The binder covered a surface of NifX, a nitrogen fixation protein from Paenibacillus, where a stretch of β-strand runs beside a helix and nearby loops. This surface offers exposed backbone, nonpolar side chains and charges of both signs.

Target sequence: MKIAFTSDDGLTVNAHFGQSLQFAIYKMTRSGAVELLEIRRIPTDSGQDEHGKIAARIAAVEDCALVFLMQIGASAAARVTRKKIMPVKVPGGSSIEGQLRRLQEMLRGTPPLWLAKIFNEEEALEEGEKQNGRAGR

The starting binder was a nanobody (VHH) of 117 residues: QLQLVESGGGLVQAGGSMRLSCAASGFTSSAQFGWHRQAPGKQRELVAWIVLSVASYDDSVKGRFTISRDNTKNTVYLQMNSLKVEDTAVYYCAARVFEGGSSSYYWGQGTQVTVSS

Modelled complex:
């Protein structure tokens, strides 16, 4: 799964979703392997209204399963949730490292239903792609 | 200047232990580091990697190898326990750094690990 962190410093969750300068994008596998994939910088907000600012940030995380953030407005939260992206609110200054370790630990044991569902849906999509590929060959 | 220097390799008997060190000059705390290995006639493969202080491992070394990072010494370690002959390889320290959404890899020169039966 891809995990976005709303982080202007790349170390802590320290920004409001609608005002972040960047997102740190991590990948985590079901085995708990972790990699930093990219830093997605948000273009200059000059001349943008609130809807345009939120749309830019939603686009930056649209392929992620989770987005960790300090705060998110109700309208933005509804929009990300419709895209099957879970907003995870944490205290400002919470470490990215601490969140990644917590997720790894959940995967070592019996993961919570919401986390298991993310991986089960990803695996079901991958199986459907393999079955369609075999059927078309 | 960004630089990686490995040390600690050598000859060890099967079942033994060895610790590799990688001196990492000029890297930021957001850099991620890995140990790769290359056996004779084989492709280089990722063995262990660390981002911040979160470690990940190839299945072939889980429970035997431990990657760690000491930010105060700017050093990355690979503790190798219960060594096997198939762990014989040149071990490379690597770093991945992000600059404005682009990434760059940096490699050390490698250190030989030879496991004898």
């Amino acid at each position: 799964m891809k995990i976005a962190f709303t982080s202007d410093d790349g170390l802590t969750v320290n920004a409001h979703f609608g005002q972040s300068l960047q997102f740190a994008i991590y990948k985590m596998t079901r085995s708990g392997a972790v990699e930093l994939l990219e830093i997605r910088r948000i273009p200059t907000d000059s001349g943008q209204d609130e809807h345009g600012k939120i749309a830019a940030r939603i686009a930056a995380v649209e392929d992620c399963a989770l987005v960790f953030l300090m705060q998110i407005g109700a309208s933005a939260a509804a929009r990300v949730t419709r895209k099957k992206i879970m907003p995870v609110k944490v205290p400002g200054g919470s470490s990215i490292e601490g969140q990644l370790r917590r997720l790894q630990e959940m995967l070592r044991g019996t993961p919570p239903l919401w986390l298991a569902k993310i991986f089960n849906e990803e695996e079901a999509l991958e199986e459907g792609e393999k079955q369609n590929g075999r059927a078309g060959r | 200047q960004l630089q990686l220097v490995e040390s600690g390799g050598g000859l060890v008997q099967a079942g033994g232990s060895m610790r590799l060190s990688c001196a990492a000059s000029g890297f930021t705390s957001s850099a991620q580091f890995g140990w790769h290995r290359q056996a004779p006639g084989k492709q280089r493969e990722l063995v262990a990697w660390i981002v911040l202080s979160v470690a990940s491992y190839d299945d072939s070394v889980k429970g035997r190898f431990t990657i760690s990072r000491d930010n105060t010494k700017n050093t990355v370690y690979l503790q190798m326990n219960s060594l096997k002959v198939e762990d014989t390889a040149v071990y490379y320290c690597a770093a991945r750094v992000f600059e404005g959404g682009s990434s760059s890899y940096y490699w050390g020169q490698g250190t030989q690990v030879t496991v004898s039966s």

All structures and outcomes described here were computed, not measured. Residues are numbered sequentially along each chain, without an antibody numbering scheme.

In the starting model, the binder's CDR2 loop lay against the target's helix and the strand around Val34. From CDR1, Gln32 hydrogen-bonded to the backbone of target Leu36. From CDR3, Arg96 formed a salt bridge with target Glu35, and Phe98 covered target Leu36 through Ile39. Each round made one change to the best design so far, called the reference.

## Round 1: S53K

Where S53K was made, the binder's predicted affinity fell sharply. Ser53, in CDR2, had hydrogen-bonded through its backbone to target Arg101, whereas the lysine variant could not be placed reliably. A long, positive side chain may have been unwelcome beside that arginine. The starting design remained the reference.

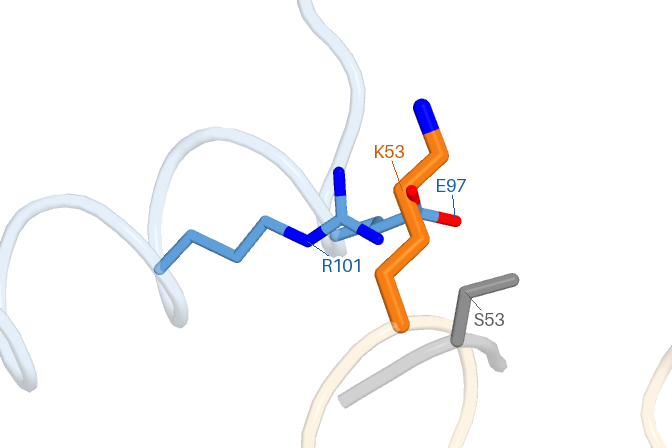
S53K laid onto the reference pose near target Glu97 and Arg101, with the old side chain gray, the new one orange and target residues blue. Here and below, any dashes link polar atoms that lie close in one sampled model; the description keeps to bonds found in a majority of the models.

## Round 2: G101E

The G101E mutant was classified as strongly affinity-reducing in the prediction. Gly101, in CDR3, had only grazed target Ile39, and with glutamate there the model found no dependable binding arrangement. So faint an original contact does not explain so large a loss. The change was dropped.

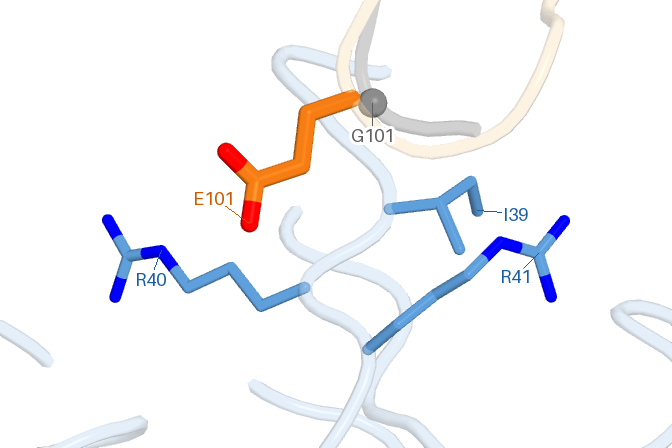
G101E laid onto the reference pose, with target Ile39, Arg40 and Arg41.

## Round 3: L52F

The predicted effect of L52F on binding, judged against the reference, was an improvement. Leu52, in CDR2, had rested against Ile96 and Glu97 of the target helix. Phenylalanine kept both contacts and also reached target Leu11 and Leu100, suggesting that its broad ring filled this largely nonpolar patch more completely.

Nearby, the backbone of binder Ser53 gained a hydrogen bond to target Glu97, and binder Val54 exchanged its contact with target Glu97 for one with Arg101. This variant became the reference.

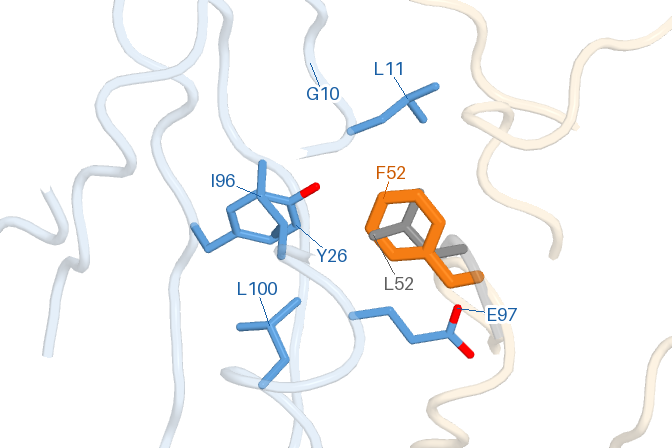
L52F among target Gly10, Leu11, Tyr26, Ile96, Glu97 and Leu100.

## Round 4: W49K

Against the target, W49K made for a far worse predicted binder. In the reference, Trp49 of CDR2 lay against target Ala33 and hydrogen-bonded to the backbone of Val34. Lysine instead formed a salt bridge with target Glu35, while binder Val51 gained contact with target Val34. The charge pair apparently did not repay the loss of the ring and its hydrogen bond in this design, and tryptophan stayed.

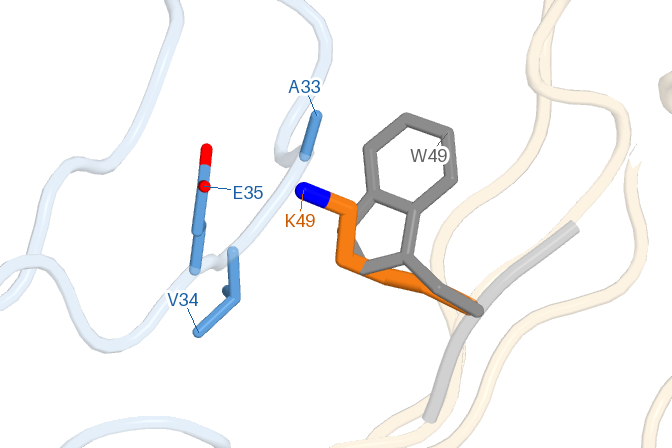
W49K beside target Ala33, Val34 and Glu35.

## Round 5: G100R

When G100R was introduced into the reference, predicted binding held steady. Gly100, in CDR3, had brushed target Arg41, and the new arginine found no lasting partner. A larger side chain seemingly added little without a surface to engage. The change was not carried forward.

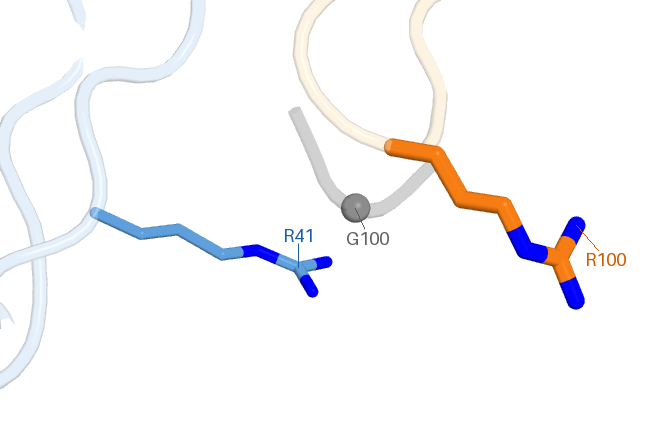
G100R near target Arg41.

## Round 6: S56G

With S56G, the binder's computed affinity dropped steeply. Ser56, in CDR2, had touched target Ala33 and hydrogen-bonded to the backbone of Val34, but the glycine variant had no well-defined placement. Glycine removes the side chain and loosens the backbone, either of which could have weakened the hold on the strand. Serine was retained.

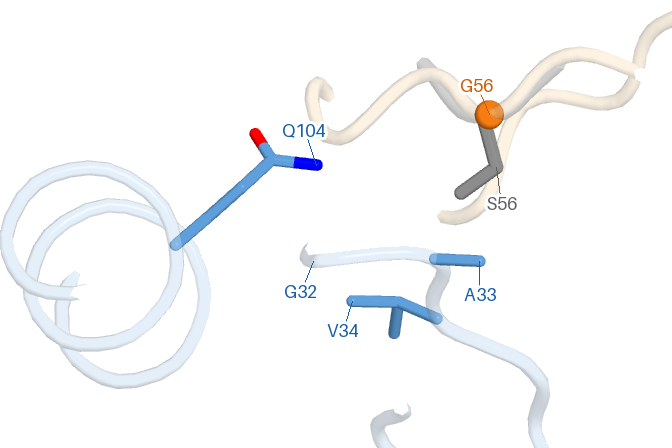
S56G laid onto the reference pose, with target Gly32, Ala33, Val34 and Gln104.

## Round 7: F52G

The prediction classed the F52G mutant as severely affinity-reducing. The change removed the ring that had contacted target Leu11, Ile96, Glu97 and Leu100, and the model no longer settled on a convincing complex. This was consistent with binder Phe52 serving as a hydrophobic anchor, and the reference stood.

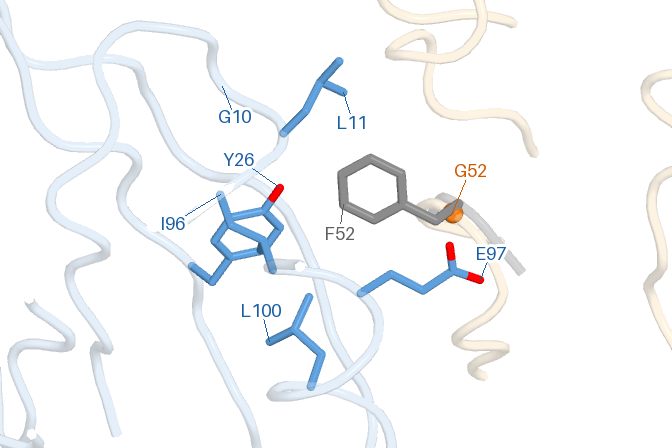
F52G laid onto the reference pose, with target Leu11, Tyr26, Ile96, Glu97 and Leu100.

## Round 8: S56V

Judged against the reference, the effect of S56V was a large reduction in predicted binding. Serine's contacts with target Ala33 and Val34 gave way to an uncertain placement of the binder. Valine has no hydroxyl and branches close to the backbone, so it may have both lost a hydrogen bond and crowded the strand. It was not kept.

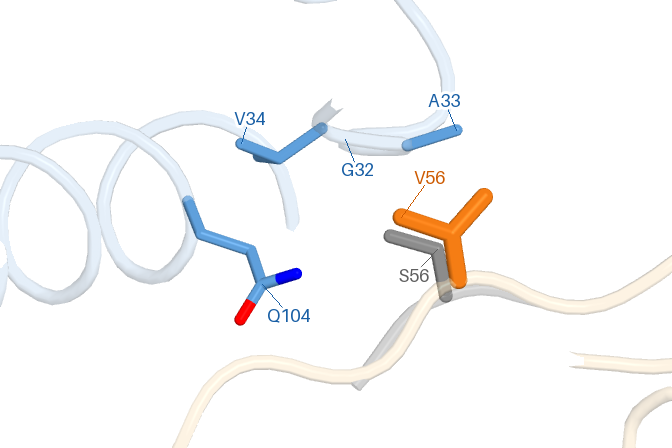
S56V laid onto the reference pose, with target Gly32, Ala33, Val34 and Gln104.

## Round 9: G101E

G101E, now made in the design carrying Phe52, gave a better predicted binder. Glycine had only skimmed target Ile39 and Arg41, whereas glutamate lay against Arg41 and hydrogen-bonded to its backbone. Its negative charge may also have suited this arginine-rich stretch, although no salt bridge was seen. Binder Val54 lost its contact with target Arg101.

The same change had fared very poorly in round 2. One reading is that CDR3 could profit from the glutamate only once Phe52 had secured CDR2. The reference now carried L52F/G101E.

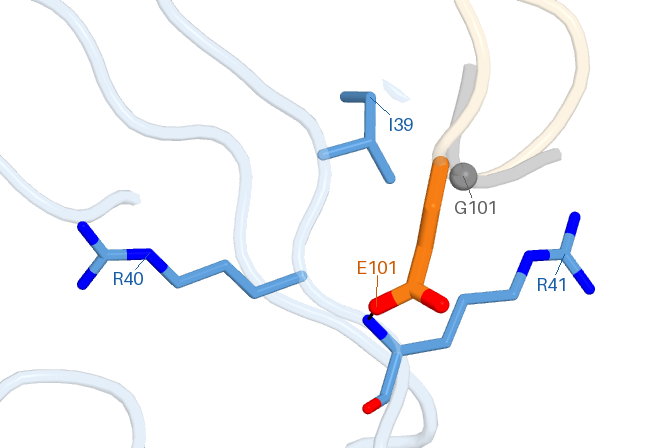
G101E beside target Ile39, Arg40 and Arg41.

## Round 10: V54A

When V54A was introduced, modelled binding declined greatly. Val54, in CDR2, had leaned on target Val34, and the alanine variant could not be positioned with confidence. Trimming the side chain to a methyl group probably left too little nonpolar surface between the target's strand and helix. The change was discarded.

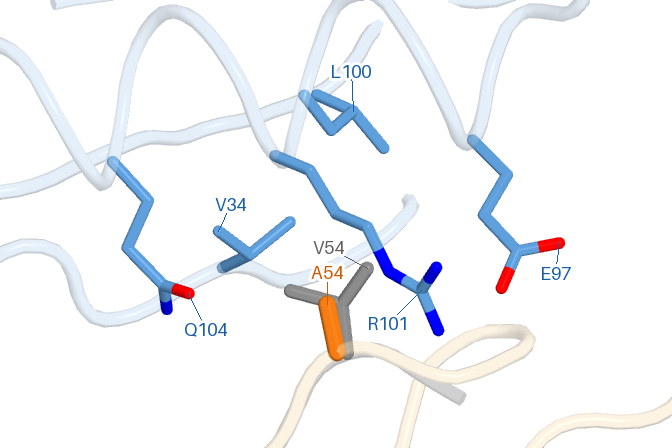
V54A laid onto the reference pose, with target Val34, Glu97, Leu100, Arg101 and Gln104.

## Round 11: S56H

Where S56H was made, expected affinity fell far below that of the reference. Serine had fitted against target Ala33 and the Val34 backbone, while histidine yielded no trustworthy arrangement. Histidine can form hydrogen bonds, so the difficulty may have been the bulk or geometry of its ring. Serine again stayed.

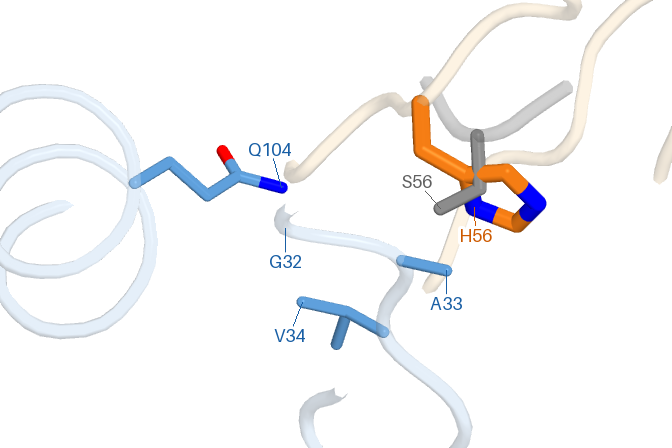
S56H near target Gly32, Ala33, Val34 and Gln104.

## Round 12: V54L

The V54L mutant was classified as affinity-enhancing in the prediction. Valine had contacted only target Val34. Leucine kept that contact and extended to Glu97, Leu100 and Arg101 of the target helix, so its extra length appeared to bridge strand and helix.

The neighbouring contacts shifted too. Binder Phe52 gained contact with target Tyr26, and binder Ser53 gained hydrogen bonds to target Glu97 and Arg101, although the backbone of binder Ala55 lost its bond to target Gln104. The reference became L52F/V54L/G101E.

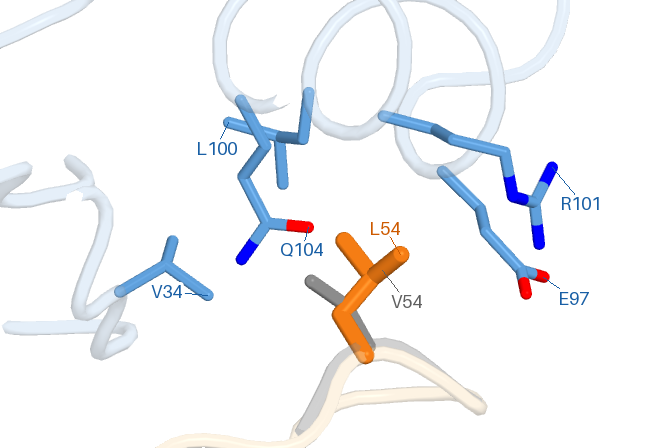
V54L among target Val34, Glu97, Leu100, Arg101 and Gln104.

## Round 13: F52N

The computed effect of F52N on binding was a large reduction. Phenylalanine had nestled against target Leu11, Tyr26, Ile96 and Glu97, and with asparagine no reliable complex emerged. A small polar amide is costly to bury and was presumably a poor match for this mostly hydrophobic patch. The reference was unchanged.

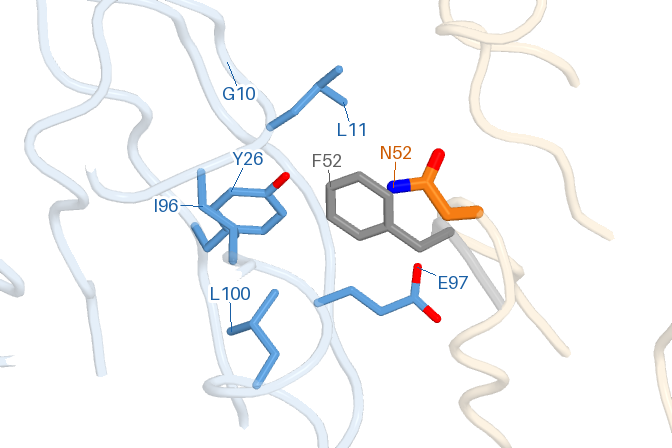
F52N with target Leu11, Tyr26, Ile96, Glu97 and Leu100.

## Round 14: S56N

Against the target, S56N made for an essentially unchanged binder in the prediction. Asparagine preserved the hydrogen bond to the backbone of target Val34 and rested on that residue in place of Ala33. Binder Gln32 also gained contact with target Glu35.

Set beside glycine, valine and histidine, this result suggested that the position needed a compact side chain able to hydrogen-bond. With no clear gain, the reference kept serine.

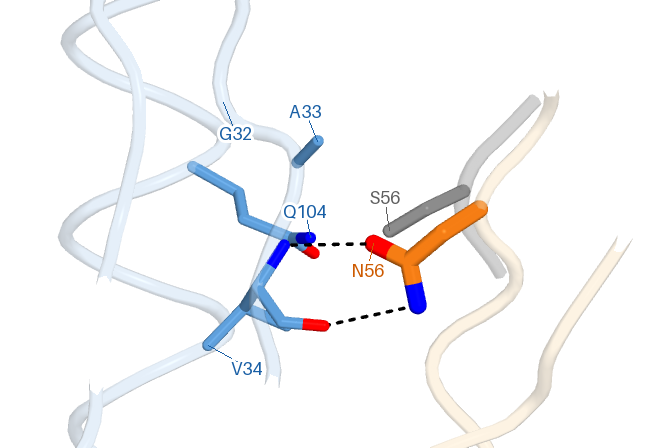
S56N beside target Gly32, Ala33, Val34 and Gln104.

## Round 15: F52L

When F52L was introduced into the reference, predicted binding declined. Of the ring's contacts with target Leu11, Tyr26, Ile96 and Glu97, leucine retained only the last, and binder Leu54 lost touch with target Val34. The penalty was milder than with glycine or asparagine, as would be expected if a smaller hydrophobic group partly substituted for the ring. Phenylalanine was retained.

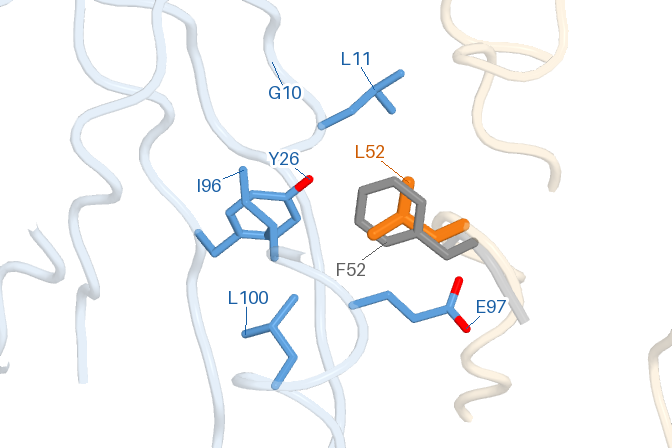
F52L with target Leu11, Tyr26, Ile96, Glu97 and Leu100.

## Round 16: E101S

Where E101S was made, the binder's predicted affinity was preserved. Glutamate's contacts with target Arg41 were replaced by a hydrogen bond from serine to the backbone of target Ile39. Negative charge therefore seemed dispensable, provided that a polar residue could reach the strand's backbone. Glutamate stayed in the reference.

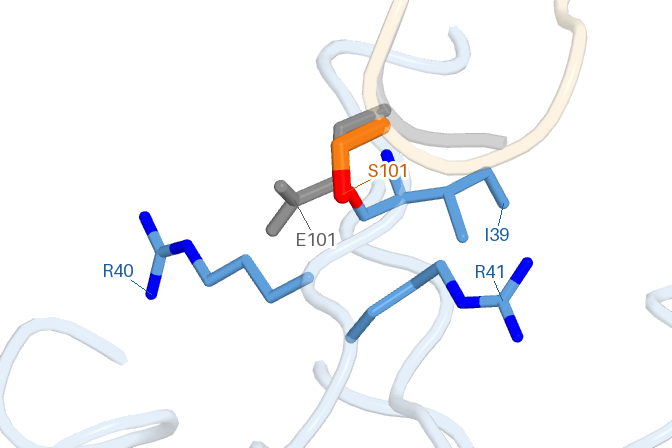
E101S beside target Ile39, Arg40 and Arg41.

## Round 17: W49K

The W49K mutant, made in the current reference, was predicted to be affinity-neutral. As in round 4, lysine traded tryptophan's contacts with target Ala33 and Val34 for a salt bridge with Glu35. In addition, binder Leu54 lost its contact with target Val34, and binder Ser56 lost its hydrogen bond to that residue.

These contacts do not explain why a previously costly change was now tolerated, though binder Leu54 and Glu101 may have supplied support elsewhere. The change was not adopted.

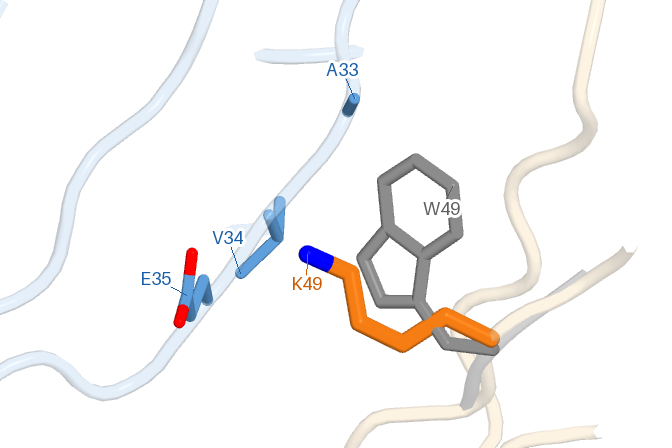
W49K near target Ala33, Val34 and Glu35.

## Round 18: Q32R

Judged against the reference, Q32R brought a large reduction in predicted binding. Gln32, in CDR1, had lain against target Leu36 and hydrogen-bonded to its backbone. Arginine gave up both interactions for a salt bridge with target Glu35.

In CDR2, Ser53 lost hydrogen bonds to target Glu97 and Arg101, and Leu54 lost contact with target Val34. The longer side chain may thus have disturbed the seating of the whole binder, and glutamine was kept.

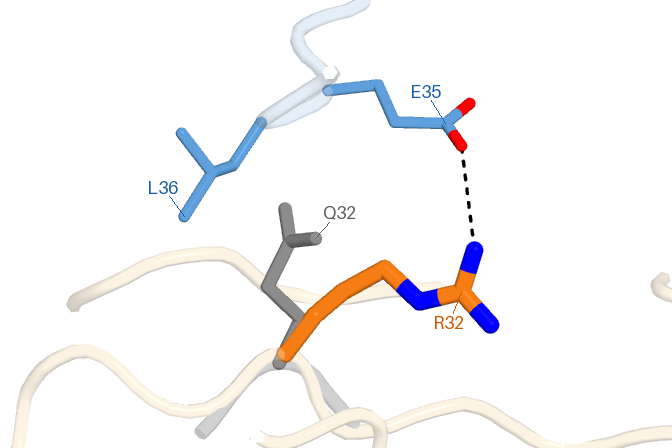
Q32R beside target Glu35 and Leu36.

## The resulting design and its interface

The best design of the series was L52F/V54L/G101E, which ranked far above the start in predicted binding and had a confidently modelled interface.

Its sequence was: QLQLVESGGGLVQAGGSMRLSCAASGFTSSAQFGWHRQAPGKQRELVAWIVFSLASYDDSVKGRFTISRDNTKNTVYLQMNSLKVEDTAVYYCAARVFEGESSSYYWGQGTQVTVSS

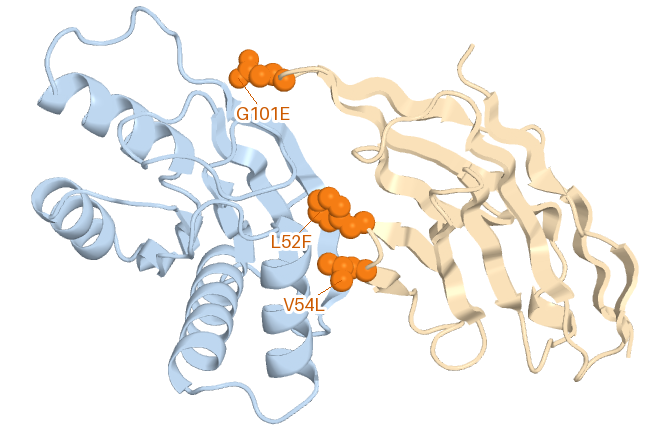
The whole final complex, with the target pale blue, the binder pale orange and the side chains that differ from the start as orange spheres.

On the helix side of the site, the predictions favored substantial hydrophobic side chains in CDR2: phenylalanine at binder position 52, against target Leu11, Tyr26 and Ile96, and leucine at 54, spanning target Val34 and the helix. Between them, binder Ser53 offered a small polar partner for target Glu97 and Arg101.

Along the strand, they favored hydrogen bonds to the target's backbone. These came from binder Gln32, from Trp49, from serine or asparagine at 56 and, in designs carrying Phe52, from glutamate or serine at 101. Binder Val51, Arg96 and Phe98 also contacted the target, but were never varied, so their preferences remained untested.

The predictions argued against smaller or polar residues at binder position 52, lysine at 53, alanine at 54, and glycine, valine or histidine at 56. They also gave no reason to trade a backbone hydrogen bond for a salt bridge with target Glu35, an exchange that was costly at position 32 and at best neutral at 49.